Designing a minibinder against thioredoxin-dependent peroxiredoxin

This site on thioredoxin-dependent peroxiredoxin posed a problem of mixed chemistry: aromatic rings and prolines lay among many acidic side chains and a few basic ones. Nonpolar groups generally gain from being covered, whereas charged groups pay for losing water unless they find a partner. A binder had to accommodate both on one surface.

The target sequence was: MIASGSQAPSFSLPGTDGNSIGRYDLSEYTEKGTVVLLFYPFDFSPVCTAELCGFRDSEWLTFTPDLDVFGVSTDSAFAHRTFIQQNDLPFPLLSDRDGRVSEQYGVLYEELEGHPNVSKRAVFVIDDDRTVQYAWEADEYTIDPDIDEVHRAVEELASVEV

The starting binder, 67 residues long, was: NLKEYEEMIKFLAMLMEILFIILEEVRKEDGKSPEGKKLMKILREMLKIAKLRLREVKAEKKEAEAQ

In silico complex, binder last:
Amino acid sequence: MIASGSQAPSFSLPGTDGNSIGRYDLSEYTEKGTVVLLFYPFDFSPVCTAELCGFRDSEWLTFTPDLDVFGVSTDSAFAHRTFIQQNDLPFPLLSDRDGRVSEQYGVLYEELEGHPNVSKRAVFVIDDDRTVQYAWEADEYTIDPDIDEVHRAVEELASVEV
Amino acid sequence: NLKEYEEMIKFLAMLMEILFIILEEVRKEDGKSPEGKKLMKILREMLKIAKLRLREVKAEKKEAEAQ
Repeated sequence: MIASGSQAPSFSLPGTDGNSIGRYDLSEYTEKGTVVLLFYPFDFSPVCTAELCGFRDSEWLTFTPDLDVFGVSTDSAFAHRTFIQQNDLPFPLLSDRDGRVSEQYGVLYEELEGHPNVSKRAVFVIDDDRTVQYAWEADEYTIDPDIDEVHRAVEELASVEV
Repeated sequence: NLKEYEEMIKFLAMLMEILFIILEEVRKEDGKSPEGKKLMKILREMLKIAKLRLREVKAEKKEAEAQ
């Protein structure tokens, strides 16, 4: 896993906001503010659903200015679209189909549950200089991130614009 | 003018707070019923739209200030 203080690898991935499929370039969003990347193994699995819904329901995710959140897995953008729609997820999901971005972040399983190229459960908080300010990965893929820790990392980077 | 942008930003921020409060009440009181789930879906969509519009208005204001 890449460490806090390192540069976040840039990428351009297909993904969806739940309506249309498009492309998402990390640098376009870091130019605007803080980016949170939520790497996870599988769309529709109970643990992944609980994680993403937990972030969805967080007050700070809704109200932090200049925050962009993205889920990342090796599922297709079509699976992502349905996953968003079923759970009313308020952030896009990105398709790292070949596992290359997950590998660059150091969060790739070569194989999990008989599936090659599966993203580990991990969280990165990235500032507007594309520097990793918080990095966490699960010891086992069934362990969810500490949303309050992620909140604290985001708070330290949030700017007040009124 | 910049005052109109500022008023829209305040309105959208207030709308988001109201939508979030209602959403949390529905989730706590009726979150498991079919009716509650349907209402939560509507409220989440409204909140998503309001947040996107707020971000757009802030960007438009910033462009206007640069001119």

All structures and binding effects described here were computed, and none was measured.

In the starting model, helix 1 of the binder lay against target D57, E59 and F63, while helix 2 reached from target D88 to D68. Each round made one mutation in the parent, meaning the best design up to that point.

Round 1. L23Y replaced a helix 1 leucine of the binder that had no consistent contact with the target. The mutation was predicted to destabilize the complex greatly, and no reliable bound arrangement emerged. The parent's contacts did not explain this, although the larger ring may have been hard to accommodate.

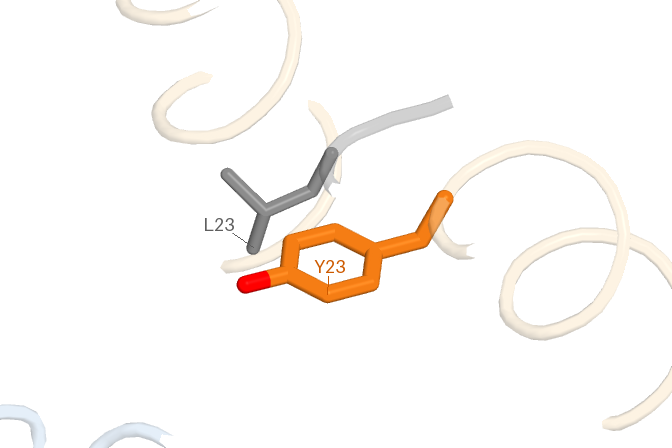
Binder mutation L23Y is shown with the old side chain in gray and the new one in orange; target residues, blue in these close-ups, are too distant to appear here. These views use one predicted model apiece and draw its polar contacts as dashes; the text follows the consensus of the predictions, so the two can differ.

Round 2. K48V, in binder helix 2, removed a lysine that hydrogen-bonded to the backbone of target D17. Predicted binding was reduced. The valine rested against target P90, but binder L47 and K51 both lost their contacts with target T62. The new nonpolar contact apparently did not repay the interactions given up.

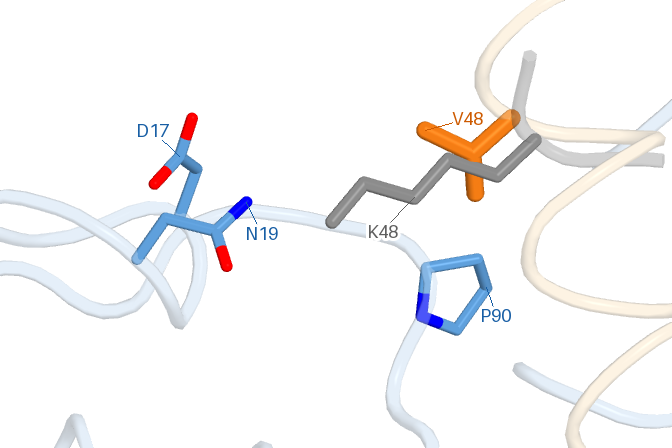
Binder mutation K48V is shown with target D17, N19 and P90.

Round 3. M16Y put an aromatic ring in binder helix 1, where methionine had lain against target F63. The calculation strongly disfavored it and could not place the binder with confidence. A rigid ring may have been unable to fit where the flexible methionine did.

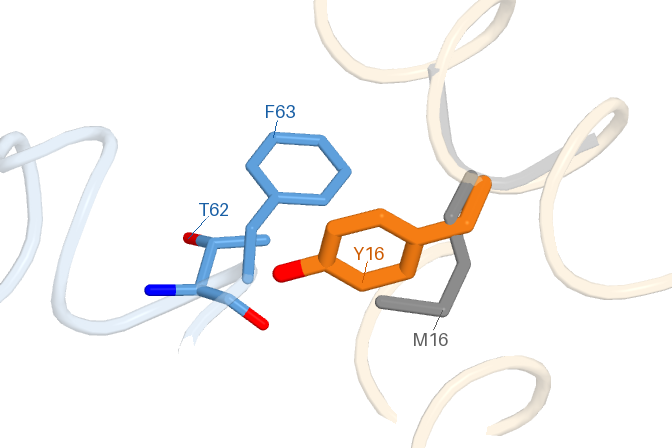
Binder mutation M16Y is overlaid on the parent's pose, beside target T62 and F63.

Round 4. K58R exchanged one positive side chain for another in binder helix 2, where the lysine only grazed target P65. Predicted binding was essentially unchanged, and the parent was kept. Arginine made the same marginal contact, which probably left little to distinguish the two.

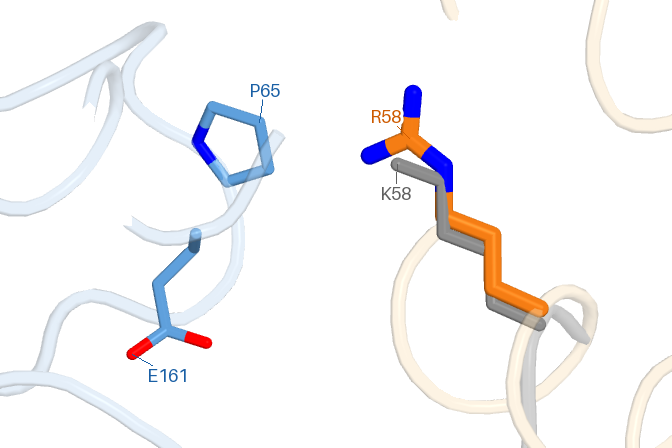
Binder mutation K58R is shown with target P65 and E161.

Round 5. M16S substituted a small polar residue for the binder methionine that touched target F63. The predicted effect was strongly negative, with no dependable binding geometry. Since both serine and tyrosine fared badly, the position seemed to need a combination of nonpolar reach and flexibility.

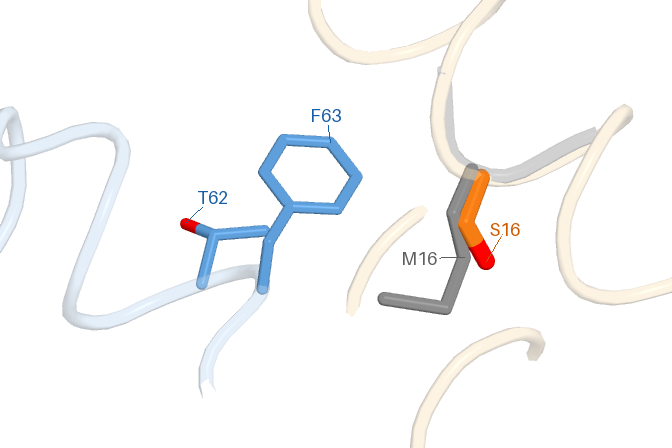
Binder mutation M16S is overlaid on the parent's pose, near target T62 and F63.

Round 6. R55Q neutralized an arginine in binder helix 2 that formed a salt bridge with target D68. It was predicted to diminish binding, and the binder's placement became uncertain. Glutamine can donate hydrogen bonds but is shorter and uncharged, so loss of the ion pair was the likely cost.

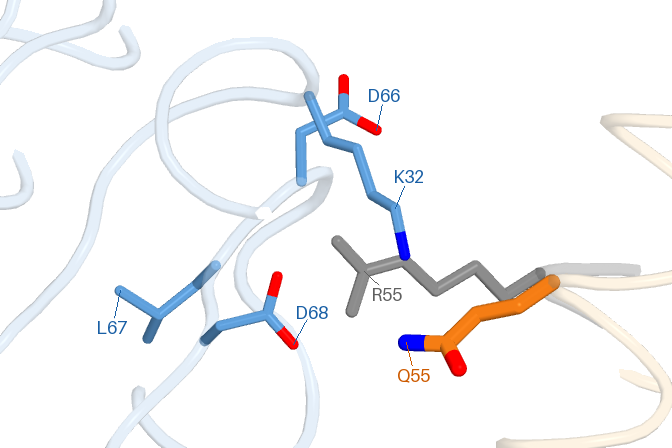
Binder mutation R55Q is shown with target K32, D66, L67 and D68.

Round 7. R55G removed the whole binder side chain that had paired with target D68. Predicted binding fell sharply, and no trustworthy complex was obtained. Beyond giving up the salt bridge, glycine may have loosened helix 2, because its backbone freedom makes helix formation costly.

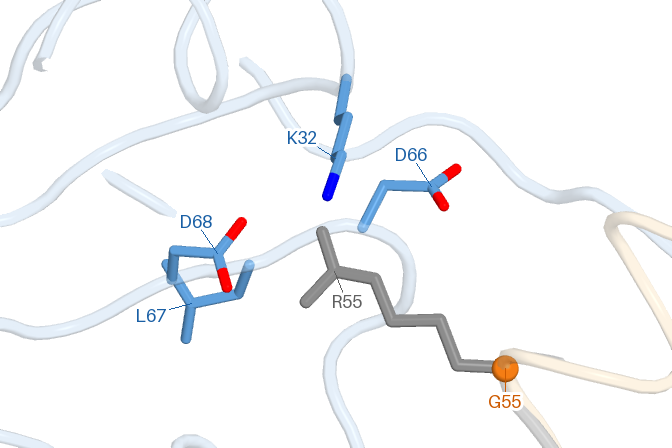
Binder mutation R55G is overlaid on the parent's pose, with target K32, D66, L67 and D68.

Round 8. K48F placed phenylalanine where the binder's lysine had hydrogen-bonded to the backbone of target D17. It was heavily disfavored by the calculation, which left the binding mode unresolved. Like valine, phenylalanine could not supply that hydrogen bond, and its bulk may have accounted for the larger penalty.

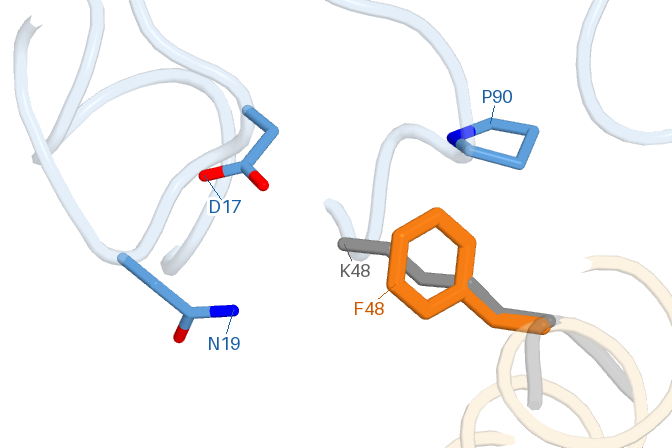
Binder mutation K48F is shown with target D17, N19 and P90.

Round 9. R55Y offered a ring and a hydroxyl in place of the binder arginine bridging to target D68. This was predicted to destabilize the complex severely. No well-defined pose remained, suggesting that size and hydrogen-bonding ability could not stand in for a positive charge.

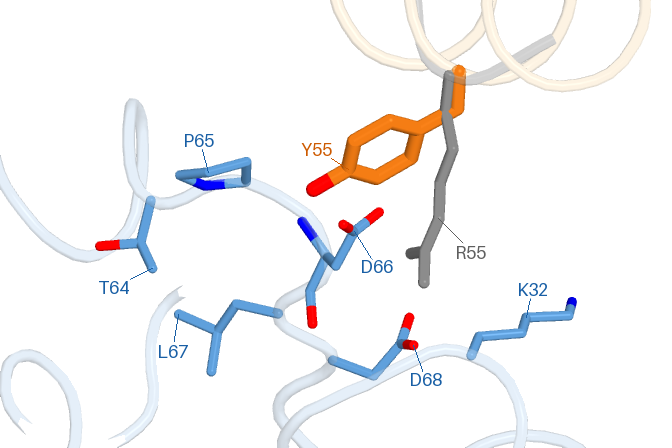
Binder mutation R55Y is overlaid on the parent's pose, among target residues including K32, P65, D66 and D68.

Round 10. F20T changed a phenylalanine in binder helix 1 that sat against target E59 and F63. The predicted effect was large and negative, and the new contacts could not be assigned reliably. Threonine was probably too short to span those residues, and its branching near the backbone also suits helices poorly.

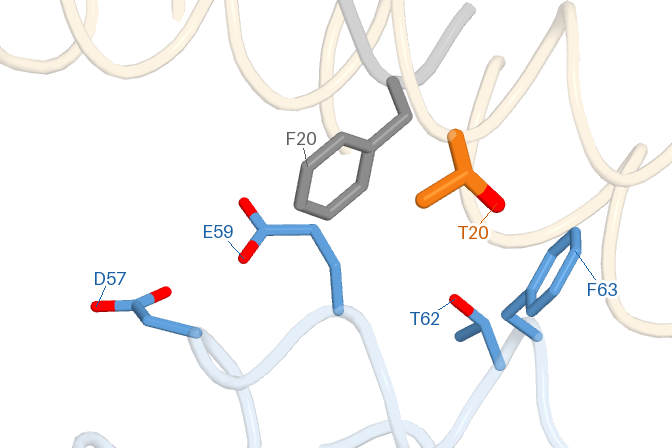
Binder mutation F20T is shown with target D57, E59, T62 and F63.

Round 11. R55I introduced a branched hydrocarbon at the binder's salt bridge to target D68. Predicted binding was greatly reduced, with no convincing docked arrangement. All four replacements had removed the charge and all had lost ground, which pointed to the ion pair as the important feature.

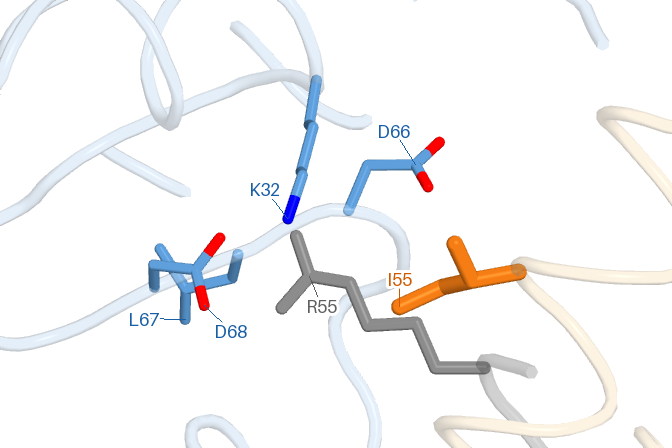
Binder mutation R55I is shown with target K32, D66, L67 and D68.

Round 12. F20E swapped the binder ring that contacted target E59 and F63 for an acidic side chain. The calculation strongly disfavored the change and gave no secure placement. A carboxylate here would probably have been repelled by target E59 and nearby D57, while covering F63 less well.

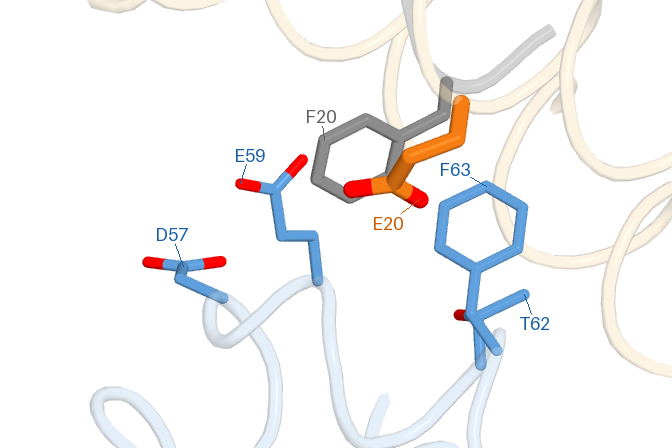
Binder mutation F20E is shown with target D57, E59, T62 and F63.

Round 13. R44Y replaced an arginine in binder helix 2 that formed salt bridges with target D57 and D88 and lay against target R56 despite their like charges. It was predicted to diminish binding markedly, and the interface was no longer well defined. Losing the bridges presumably outweighed any relief from repulsion.

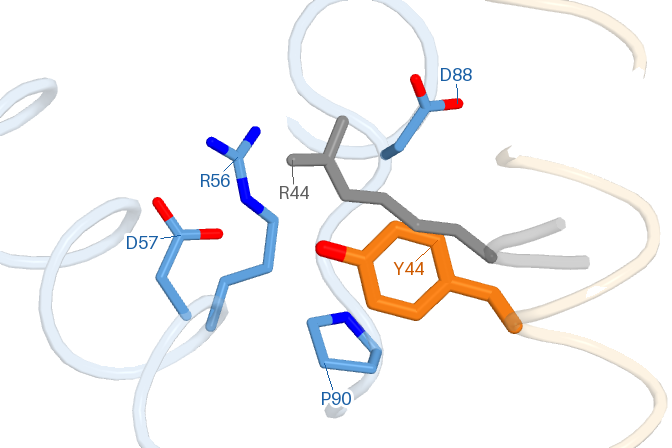
Binder mutation R44Y is shown with target R56, D57, D88 and P90.

Round 14. R44Q put a neutral, flexible amide where the binder's arginine had linked target D57 and D88. The predicted effect was strongly negative, again without a reliable pose. That a slim polar residue suffered as a bulky aromatic one had suggested a need for arginine's charge and reach.

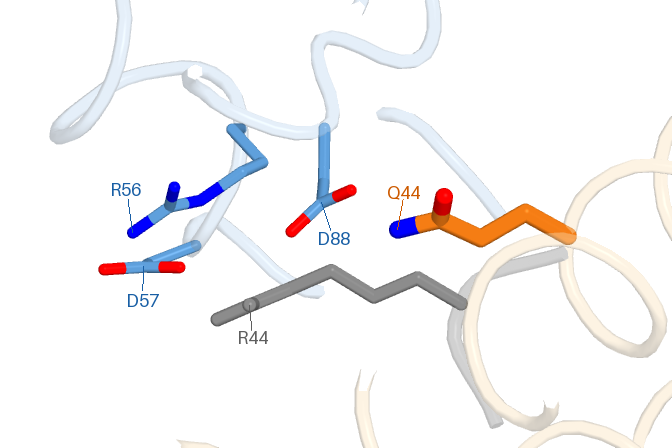
Binder mutation R44Q is shown with target R56, D57 and D88.

Round 15. F20R installed a long, positive side chain in place of the binder phenylalanine resting on target E59 and F63. It was predicted to boost binding greatly, and this design became the parent. R20 lay against target E59, W60 and F63 and hydrogen-bonded to the F63 backbone. The binder also shifted: its M16 moved from target F63 to P65, and its L23 met target E59 and F63. In exchange, binder K41 lost its salt bridge to target D88, and binder L47 left target T62. Arginine probably suited the spot because it was long enough to pack, unlike threonine, and complemented the acidic surroundings, unlike glutamate. Some of the gain may have come from the shift itself.

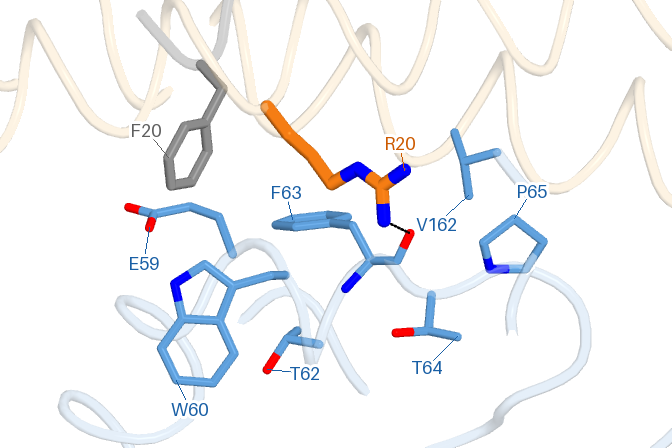
Binder mutation F20R is shown with target residues including E59, W60, F63 and P65.

Round 16. L19Y, made in the parent carrying F20R, altered a leucine in binder helix 1 that had no persistent target contact. Predicted binding improved, and the mutation was carried forward. The tyrosine had no persistent contact either, so direct interactions did not explain the gain. An effect on the binder's own packing was one possibility.

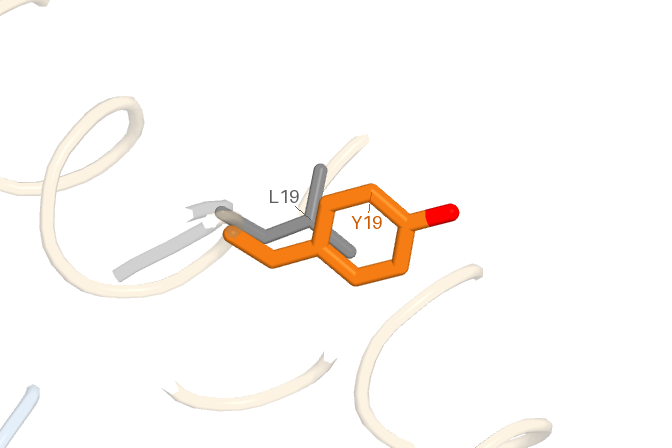
Binder mutation L19Y is shown with no target residue near enough to draw.

Round 17. M8E added a negative charge to helix 1 of the parent carrying F20R and L19Y, at a methionine with no regular target contact. It was predicted to destabilize the complex substantially, and the binder could not be positioned reliably. No lost contact accounted for this. The methionine may have supported the binder's fold, or the extra charge may have been unwelcome against an acidic target.

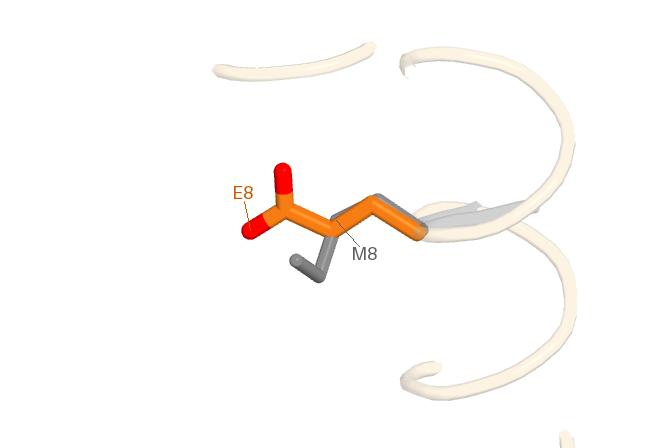
Binder mutation M8E is overlaid on the parent's pose, with no target residue close enough to appear.

Round 18. L23Y was tried in the parent with F20R and L19Y, where the binder's leucine now touched target E59 and F63. The calculation strongly disfavored it and yielded no credible bound geometry. Tyrosine had thus fared badly whether or not the leucine contacted the target, hinting that the difficulty lay partly in fitting the ring within the binder.

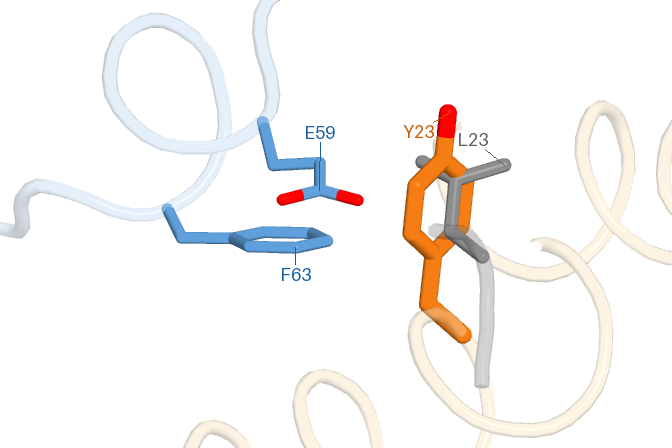
Binder mutation L23Y is shown with target E59 and F63.

The best design overall came from round 16 and combined L19Y with F20R. Its predicted binding was greatly improved over the start, and its interface was modelled with confidence.

Its sequence was: NLKEYEEMIKFLAMLMEIYRIILEEVRKEDGKSPEGKKLMKILREMLKIAKLRLREVKAEKKEAEAQ

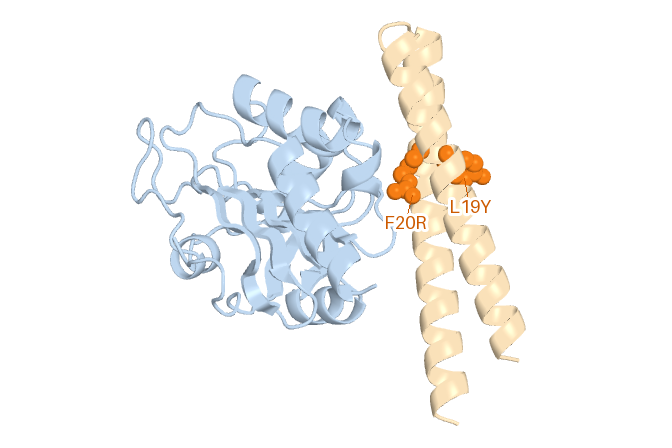
The whole final complex is shown with the target in pale blue, the binder in pale orange and the side chains changed by L19Y and F20R as orange spheres.

Against this target, the predictions favored nonpolar packing around the aromatic patch, together with long positive side chains reaching the acids. On binder helix 1, arginine was the best residue tried at position 20, where it combined contact with target E59, W60 and F63 with a backbone hydrogen bond. Nonaromatic, hydrophobic residues were preferred on either side, with binder M16 on target P65 and binder L23 on target E59 and F63. Tyrosine was favored over leucine at binder position 19, for no evident reason at the interface. In the final model, binder E17, I21 and E24 also engaged target W60, and binder R27 paired with target E59, although those positions were never varied.

On binder helix 2, the predictions favored arginine at position 44 for target D57 and D88, and at position 55 for target D68. Lysine was preferred to valine or phenylalanine at position 48, though in the final model it rested on target P90 and no longer bonded to D17. Binder K51 and K58 added salt bridges to target D68 and D66, respectively. The changes to avoid in the binder, as far as the calculations went, were removing the positive charge at 44, 48 or 55, putting tyrosine at 16 or 23, using a short polar residue at 16 or 20, and introducing glutamate at 8 or 20.